User: How can a nanobody grip a surface where exposed hydrophobic side chains lie among lysines and arginines? My target is a bacterial SWIB domain-containing protein.

Target: MAKENSAFMKPLKVSPELAAIVGAGPMPRSEVVKKLWMYIKGDEYENDAGKKGSDLRKGPTLQDSKNKRNINADEALKKVFDGKAVVNMFEMTKLVSKHLS

Starting nanobody: QVQLQESGGGLVQAGGSLRLSCAASGSTSGIEYMGWYRQAPGKQRELVAHSLLGYFKIYADSVKGRFTISRDNAKNTVYLQMNSLKPEDTAVYYCNAIALFGPDDAYEYWGQGTQVTVSS

Modelled complex:
């Protein structure tokens, strides 16, 4: 069984904007971040069984092709990113926290 | 506070292998991402591989199929197995961690770097 960080397992309310990306809460932050990356990767997402394609979004990855640390937001994701078109992984960590309570 | 310590760099012939390690110490329970960047002379630092607590692995296109990131959560250590090394993999490799200790309390940490040199 994989060890989980207990600080990330408390179920949290998910804002309407973030719920459009990851689904309605409550859910733990660990699950929010997992679903967020399923959404970001889109068609490039691959589950543990090797099946390709995200159930949360169809389309090319939102990761920047030249720098995979950067996320190029679609219209839905911009609402989570305070209107920003591009954020890096560190900025995204901070922005997502604003949408969980 | 998180401190990151890399090891495992060195000189290797093209086609060879190296395994990098990065051990995290301090307040490690808040770490959400751990991984590796690299910087070659005259180039910008680039993402090589990153891991979200074992859920996702992110790889640069140039290393896919040759490099494998793995994590030992009990030791708070991330590894980069580098196979089929090429001269263009020559760089300083930096460990990186992103940690969250509260809703607005996020931090990014970097190791000191370890040199990898691949001779032709």
């Amino acid at each position: 069984m994989a060890k989980e960080n207990s600080a990330f397992m408390k179920p949290l309310k998910v804002s309407p904007e973030l719920a459009a990306i990851v689904g309605a809460g409550p859910m733990p932050r660990s699950e929010v971040v997992k679903k967020l990356w399923m959404y970001i990767k889109g068609d490039e997402y691959e589950n543990d069984a090797g099946k390709k394609g995200s159930d949360l979004r169809k389309g090319p990855t939102l990761q920047d092709s030249k720098n995979k640390r950067n996320i190029n937001a679609d219209e839905a994701l911009k609402k989570v990113f305070d209107g920003k078109a591009v954020v890096n992984m560190f900025e995204m960590t901070k922005l997502v926290s604003k949408h969980l309570s | 506070q998180v401190q990151l310590q890399e090891s495992g760099g060195g000189l290797v012939q093209a086609g060879g292998s190296l395994r990098l390690s990065c051990a995290a110490s301090g307040s490690t329970s808040g770490i959400e991402y751990m991984g590796w960047y690299r910087q070659a002379p005259g180039k910008q630092r680039e993402l090589v591989a990153h891991s979200l607590l074992g859920y996702f692995k992110i790889y640069a296109d140039s290393v896919k199929g040759r490099f494998t990131i793995s994590r030992d959560n009990a030791k708070n250590t991330v590894y980069l197995q580098m196979n089929s090394l090429k001269p263009e993999d020559t760089a300083v490799y930096y460990c990186n961690a992103i940690a969250l200790f509260g809703p607005d309390d996020a931090y990014e940490y970097w190791g000191q770097g370890t040199q990898v040199t691949v001779s032709s």

Expert: It must cover the greasy patches while leaving charges paired or in water. All structures and binding effects here are computed, not measured, and may be mistaken. Numbering runs sequentially along each chain, without an antibody scheme, and mutations are always the nanobody's.

User: Label this variant as a binding gain, loss or neutral: glutamate 32 to glycine, isoleucine 58 to glutamate, tyrosine 107 to histidine.

Expert: A large predicted loss. Glu32 originally pairs with target Arg29, Ile58 covers target Trp37 and Met89, and Tyr107 grazes target Phe90. The variant cannot be placed reliably, but removing a salt bridge and putting charge against hydrophobic groups may both hurt.

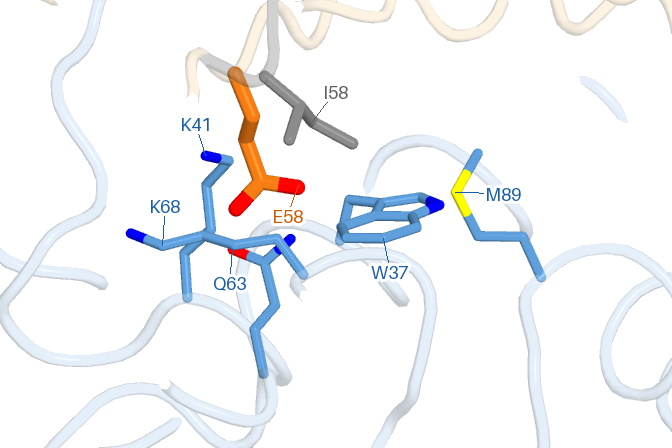
Isoleucine 58 to glutamate, overlaid on the earlier pose, with the old side chain gray, the new orange, and target residues including Trp37 and Met89 blue. Throughout, dashed lines are the polar contacts of just the one model drawn; some don't hold up in repeat predictions, and the text doesn't count them.

User: Is binding lost with glycine 30 to asparagine, tyrosine 33 to aspartate and isoleucine 98 to valine?

Expert: Yes, predicted binding falls sharply. Tyr33 originally hydrogen-bonds to target Trp37, while Ile98 rests on target Met89, Phe90 and Thr93. Shrinking both may uncover this patch, though the new pose is uncertain.

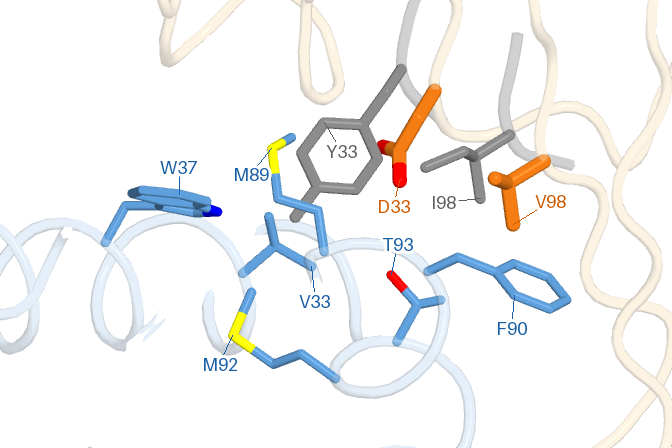
Tyrosine 33 to aspartate and isoleucine 98 to valine, near target Trp37, Met89 and Phe90.

User: Does glycine 30 to tyrosine with lysine 57 to tryptophan gain or lose affinity?

Expert: It loses much of its predicted affinity. Gly30 only brushes target Phe8, Lys57 has no steady partner, and no dependable pose emerges, so contacts leave this unexplained.

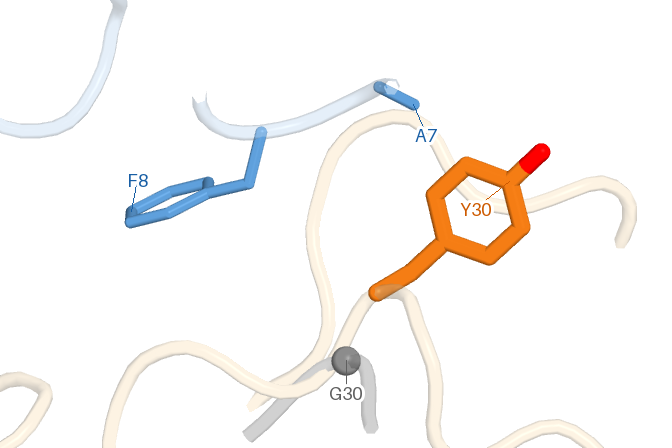
Glycine 30 to tyrosine, near target Ala7 and Phe8.

User: Gain, loss or neutral for isoleucine 98 to glutamine with tyrosine 107 to phenylalanine?

Expert: A large computed loss. Gln98, in CDR3, keeps target Phe90 and hydrogen-bonds to Thr93 but gives up Met89, while residue 107 remains peripheral. A polar amide probably replaces hydrophobic packing poorly.

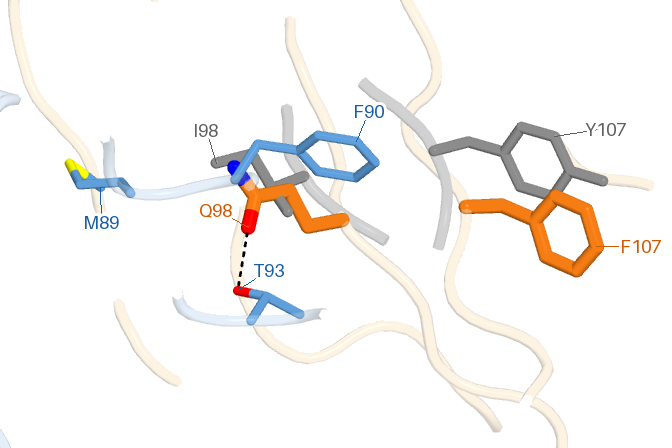
Isoleucine 98 to glutamine and tyrosine 107 to phenylalanine, near target Met89, Phe90 and Thr93.

User: Is binding lost with leucine 52 to isoleucine, aspartate 104 to asparagine and alanine 106 to valine?

Expert: No, a gain is predicted, making this the best design so far. Residue 52 in CDR2 moves from target Val33 to Trp37, and Val106 adds target Phe90 and Thr93 to alanine's contact with Lys94. Residue 104 stays unengaged. The branched side chains may fit more snugly, though neither is tested alone.

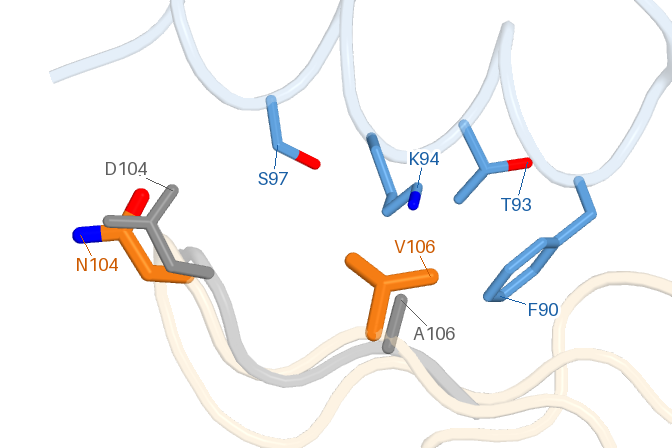
Alanine 106 to valine and aspartate 104 to asparagine, near target Phe90, Thr93 and Lys94.

User: On that background, does glycine 30 to tyrosine with tyrosine 107 to histidine gain or lose affinity?

Expert: It gains predicted affinity, and both mutations carry forward. Tyr30 in CDR1 lies against target Phe8, which glycine hardly reaches, and binder Leu100 joins it. His107 still only skims target Phe90. Covering Phe8 plausibly helps, suggesting that Tyr30's earlier setback reflects Trp57 or the different background.

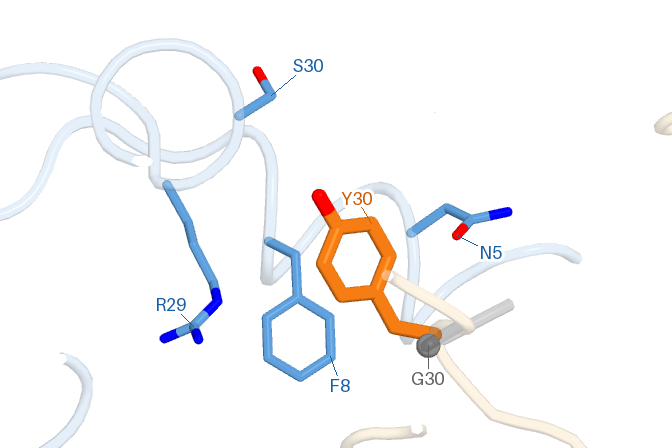
Glycine 30 to tyrosine, near target Phe8 and Arg29.

User: How would you label valine 106 to alanine with histidine 107 to arginine?

Expert: A predicted loss against the best design so far. Ala106 retains only target Lys94, Arg107 adds nothing firm, and binder Tyr30 leaves target Phe8. Thinner packing may be responsible.

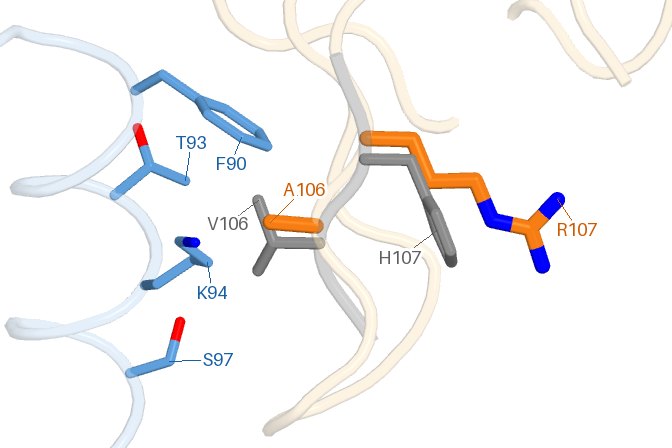
Valine 106 to alanine and histidine 107 to arginine, near target Phe90 and Lys94.

User: Is binding lost with phenylalanine 56 to alanine and proline 103 to leucine?

Expert: No, predicted binding is roughly preserved, though neither mutation is kept. Ala56 abandons the ring's contacts with target Lys34, Trp37, Met38 and Tyr45. New backbone hydrogen bonds, from Leu103 to target Ser97 and Lys57 to target Lys41, may compensate.

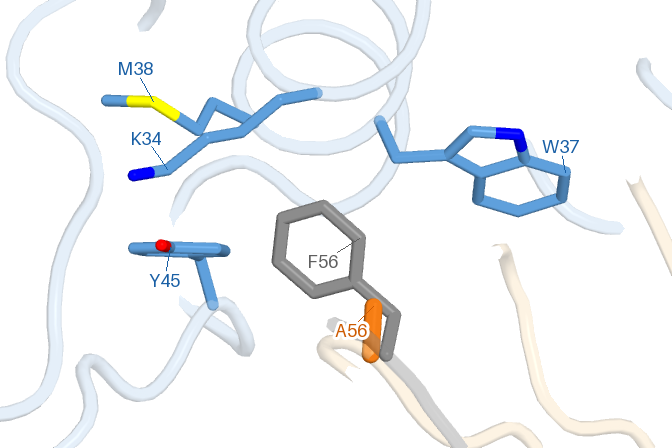
Phenylalanine 56 to alanine, near target Trp37, Met38 and Tyr45.

User: Tell me whether tyrosine 33 to phenylalanine with isoleucine 52 to valine gains or loses affinity.

Expert: It loses modelled affinity. Both residues still touch target Trp37, but Phe33 lacks the hydroxyl that hydrogen-bonds to it, and Val52 offers less surface. Either could matter.

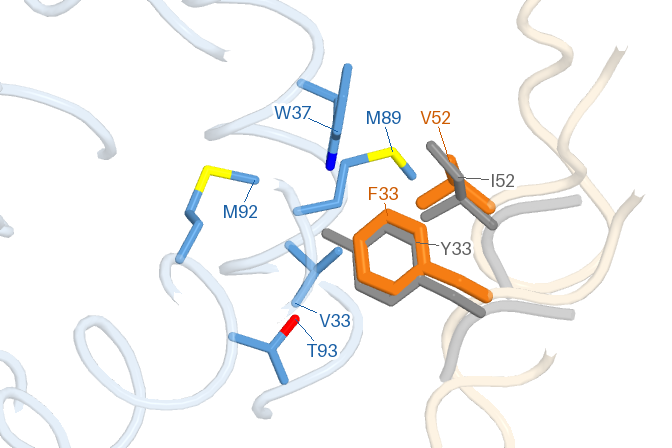
Tyrosine 33 to phenylalanine and isoleucine 52 to valine, near target Trp37 and Met89.

User: Classify phenylalanine 56 to lysine with valine 106 to alanine.

Expert: A large predicted loss. Lys56 trades aromatic packing for a hydrogen bond to the backbone of target Glu46, and Ala106 releases target Phe90 and Thr93. The pose shifts and contacts with target Phe8 disappear, perhaps because two patches loosen together.

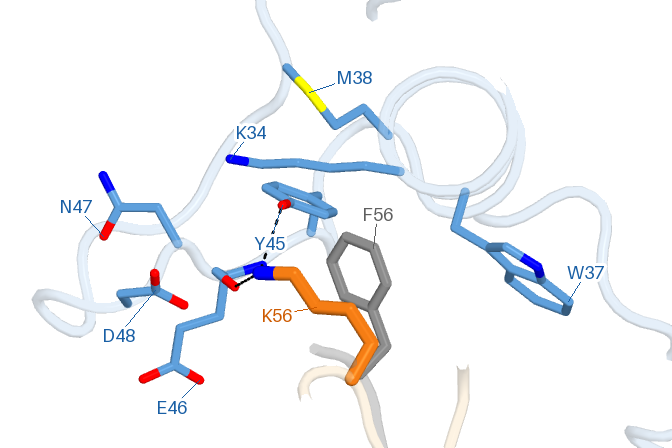
Phenylalanine 56 to lysine, near target Trp37, Tyr45 and Glu46.

User: Does binding decline with tyrosine 33 to leucine and leucine 100 to tyrosine?

Expert: No, it is expected to stay about level, and the best design so far stands. Leu33 loses target Trp37 but keeps Met89, while Tyr100 preserves leucine's contacts with target Phe8 and Arg29. A new backbone hydrogen bond from binder Ser29 to target Asn5 may offset the loss.

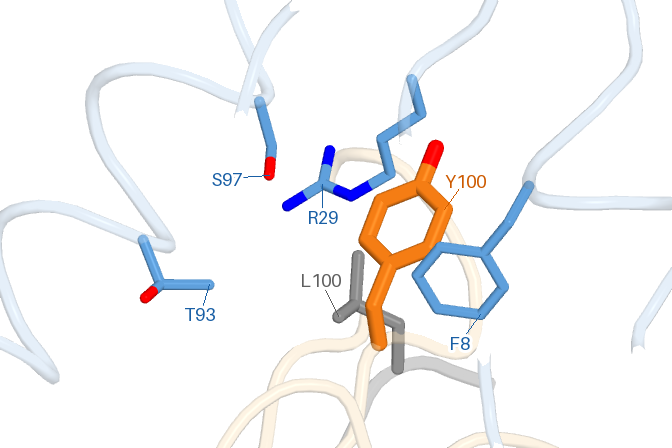
Leucine 100 to tyrosine, near target Phe8 and Arg29.

User: Does threonine 28 to alanine with tyrosine 59 to aspartate raise or lower affinity?

Expert: Neither; computed affinity is about unchanged, and both are dropped. Residue 28 has no lasting contact either way. Asp59 turns a glancing touch on target Lys68 into a backbone hydrogen bond, without evident benefit.

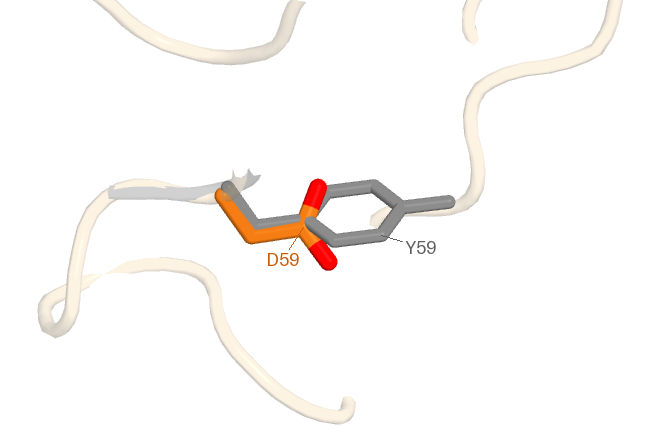
Tyrosine 59 to aspartate, with no target residue close enough to draw.

User: Gain, loss or neutral for asparagine 104 to aspartate, valine 106 to alanine and histidine 107 to tyrosine?

Expert: A predicted loss. Residues 104 and 107 stay marginal, while Ala106 merely brushes target Phe90, Thr93 and Lys94, where valine sits firmly. That looser fit is a plausible cause.

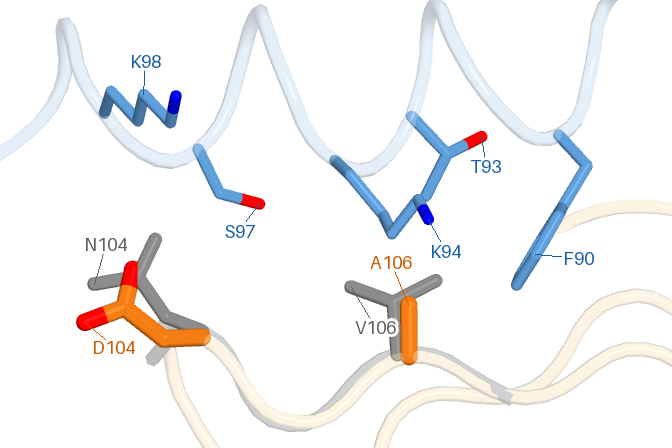
Valine 106 to alanine and asparagine 104 to aspartate, near target Phe90, Lys94 and Ser97.

User: Is binding lost with tyrosine 33 to serine and isoleucine 98 to glutamine?

Expert: Yes, modelled binding drops steeply. Ser33 lets go of target Trp37 and Met89. Gln98 hydrogen-bonds to target Thr93 but also leaves Met89, and the nanobody shifts. These polar replacements seem ill-suited to covering a methionine.

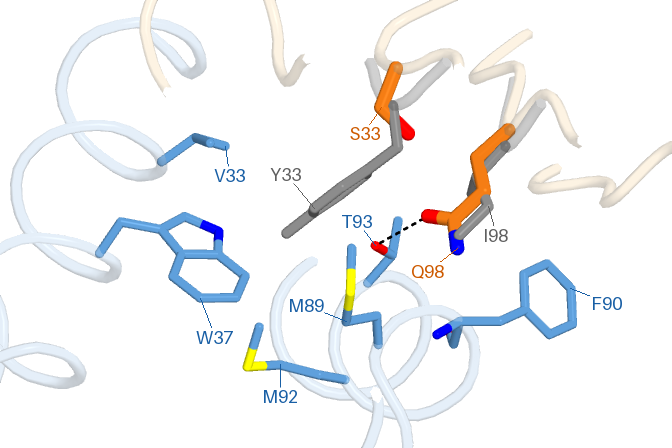
Isoleucine 98 to glutamine and tyrosine 33 to serine, near target Trp37, Met89 and Thr93.

User: Does tyrosine 59 to tryptophan with leucine 100 to phenylalanine gain or lose affinity?

Expert: It loses predicted affinity. Trp59 still scarcely meets target Lys68, and Phe100 keeps target Phe8 and Arg29, so the added bulk finds no new partners. Binder Tyr30 moves from target Phe8 to Asn5, but the cause is unclear.

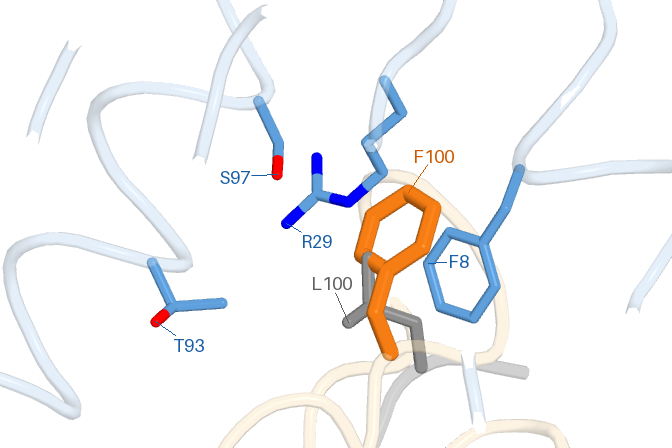
Leucine 100 to phenylalanine, near target Phe8 and Arg29.

User: Label glycine 102 to valine with valine 106 to alanine.

Expert: A predicted gain, and both are kept. Where Gly102 grazes target Phe8, Val102 nestles against target Leu12, Leu100 and Ser101. Ala106 this time holds target Phe90, Thr93 and Lys94. Target Arg29 loses its salt bridge with binder Glu32 but gains a backbone hydrogen bond from binder Leu100. The new hydrophobic anchor may reseat CDR3 so that alanine suffices.

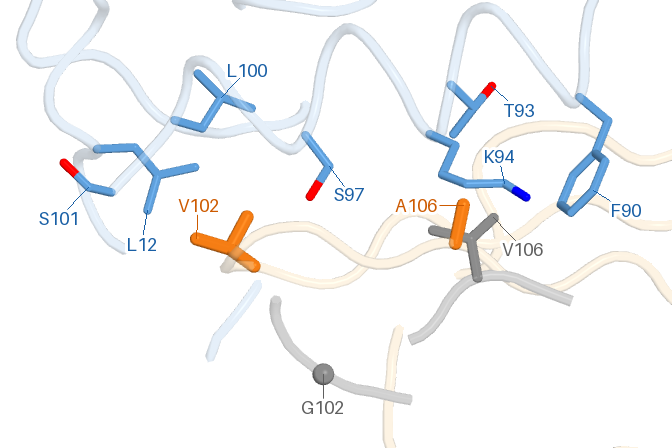
Valine 106 to alanine and glycine 102 to valine, near target Leu12, Phe90 and Leu100.

User: Which design is best overall?

Expert: That variant, predicted to bind far better than the start. It carries Tyr30, Ile52, Val102, Asn104 and His107.

Final nanobody: QVQLQESGGGLVQAGGSLRLSCAASGSTSYIEYMGWYRQAPGKQRELVAHSILGYFKIYADSVKGRFTISRDNAKNTVYLQMNSLKPEDTAVYYCNAIALFVPNDAHEYWGQGTQVTVSS

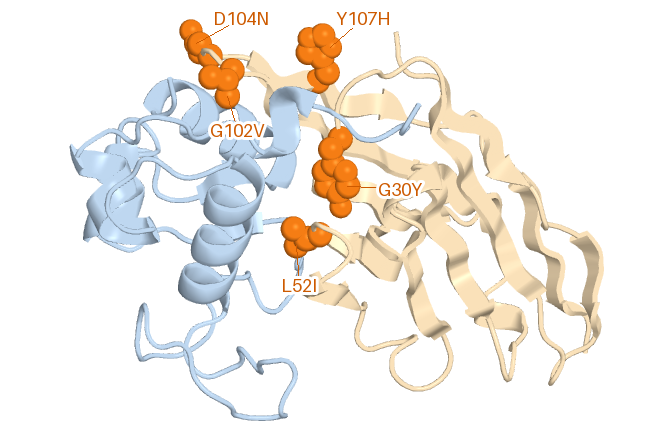
The final complex, with the target pale blue, the nanobody pale orange and side chains that differ from the start as orange spheres.

User: What does this target want from a binder?

Expert: The predictions favor a hydrophobic centre, with binder Tyr33, Ile52, Ile58 and Ile98 covering target Trp37, Met89 and Phe90, and the tyrosine adding a hydrogen bond. Around it they favor an aromatic at 30 against target Phe8, valine at 102 against the target's leucines, and a small nonpolar residue at 106, with alanine appearing in an improved variant only alongside Val102. At the rim, acidic binder Asp61 and Glu108 pair with target Lys68 and Arg69, though no mutation tests them.

The predictions disfavor variants with aspartate or serine at 33, glutamine at 98, or charge at 56 or 58, and larger rings at 100 bring no gain. Because every mutation comes with others, these preferences are inferences, but they suggest avoiding the trade of central hydrophobic packing for a lone hydrogen bond.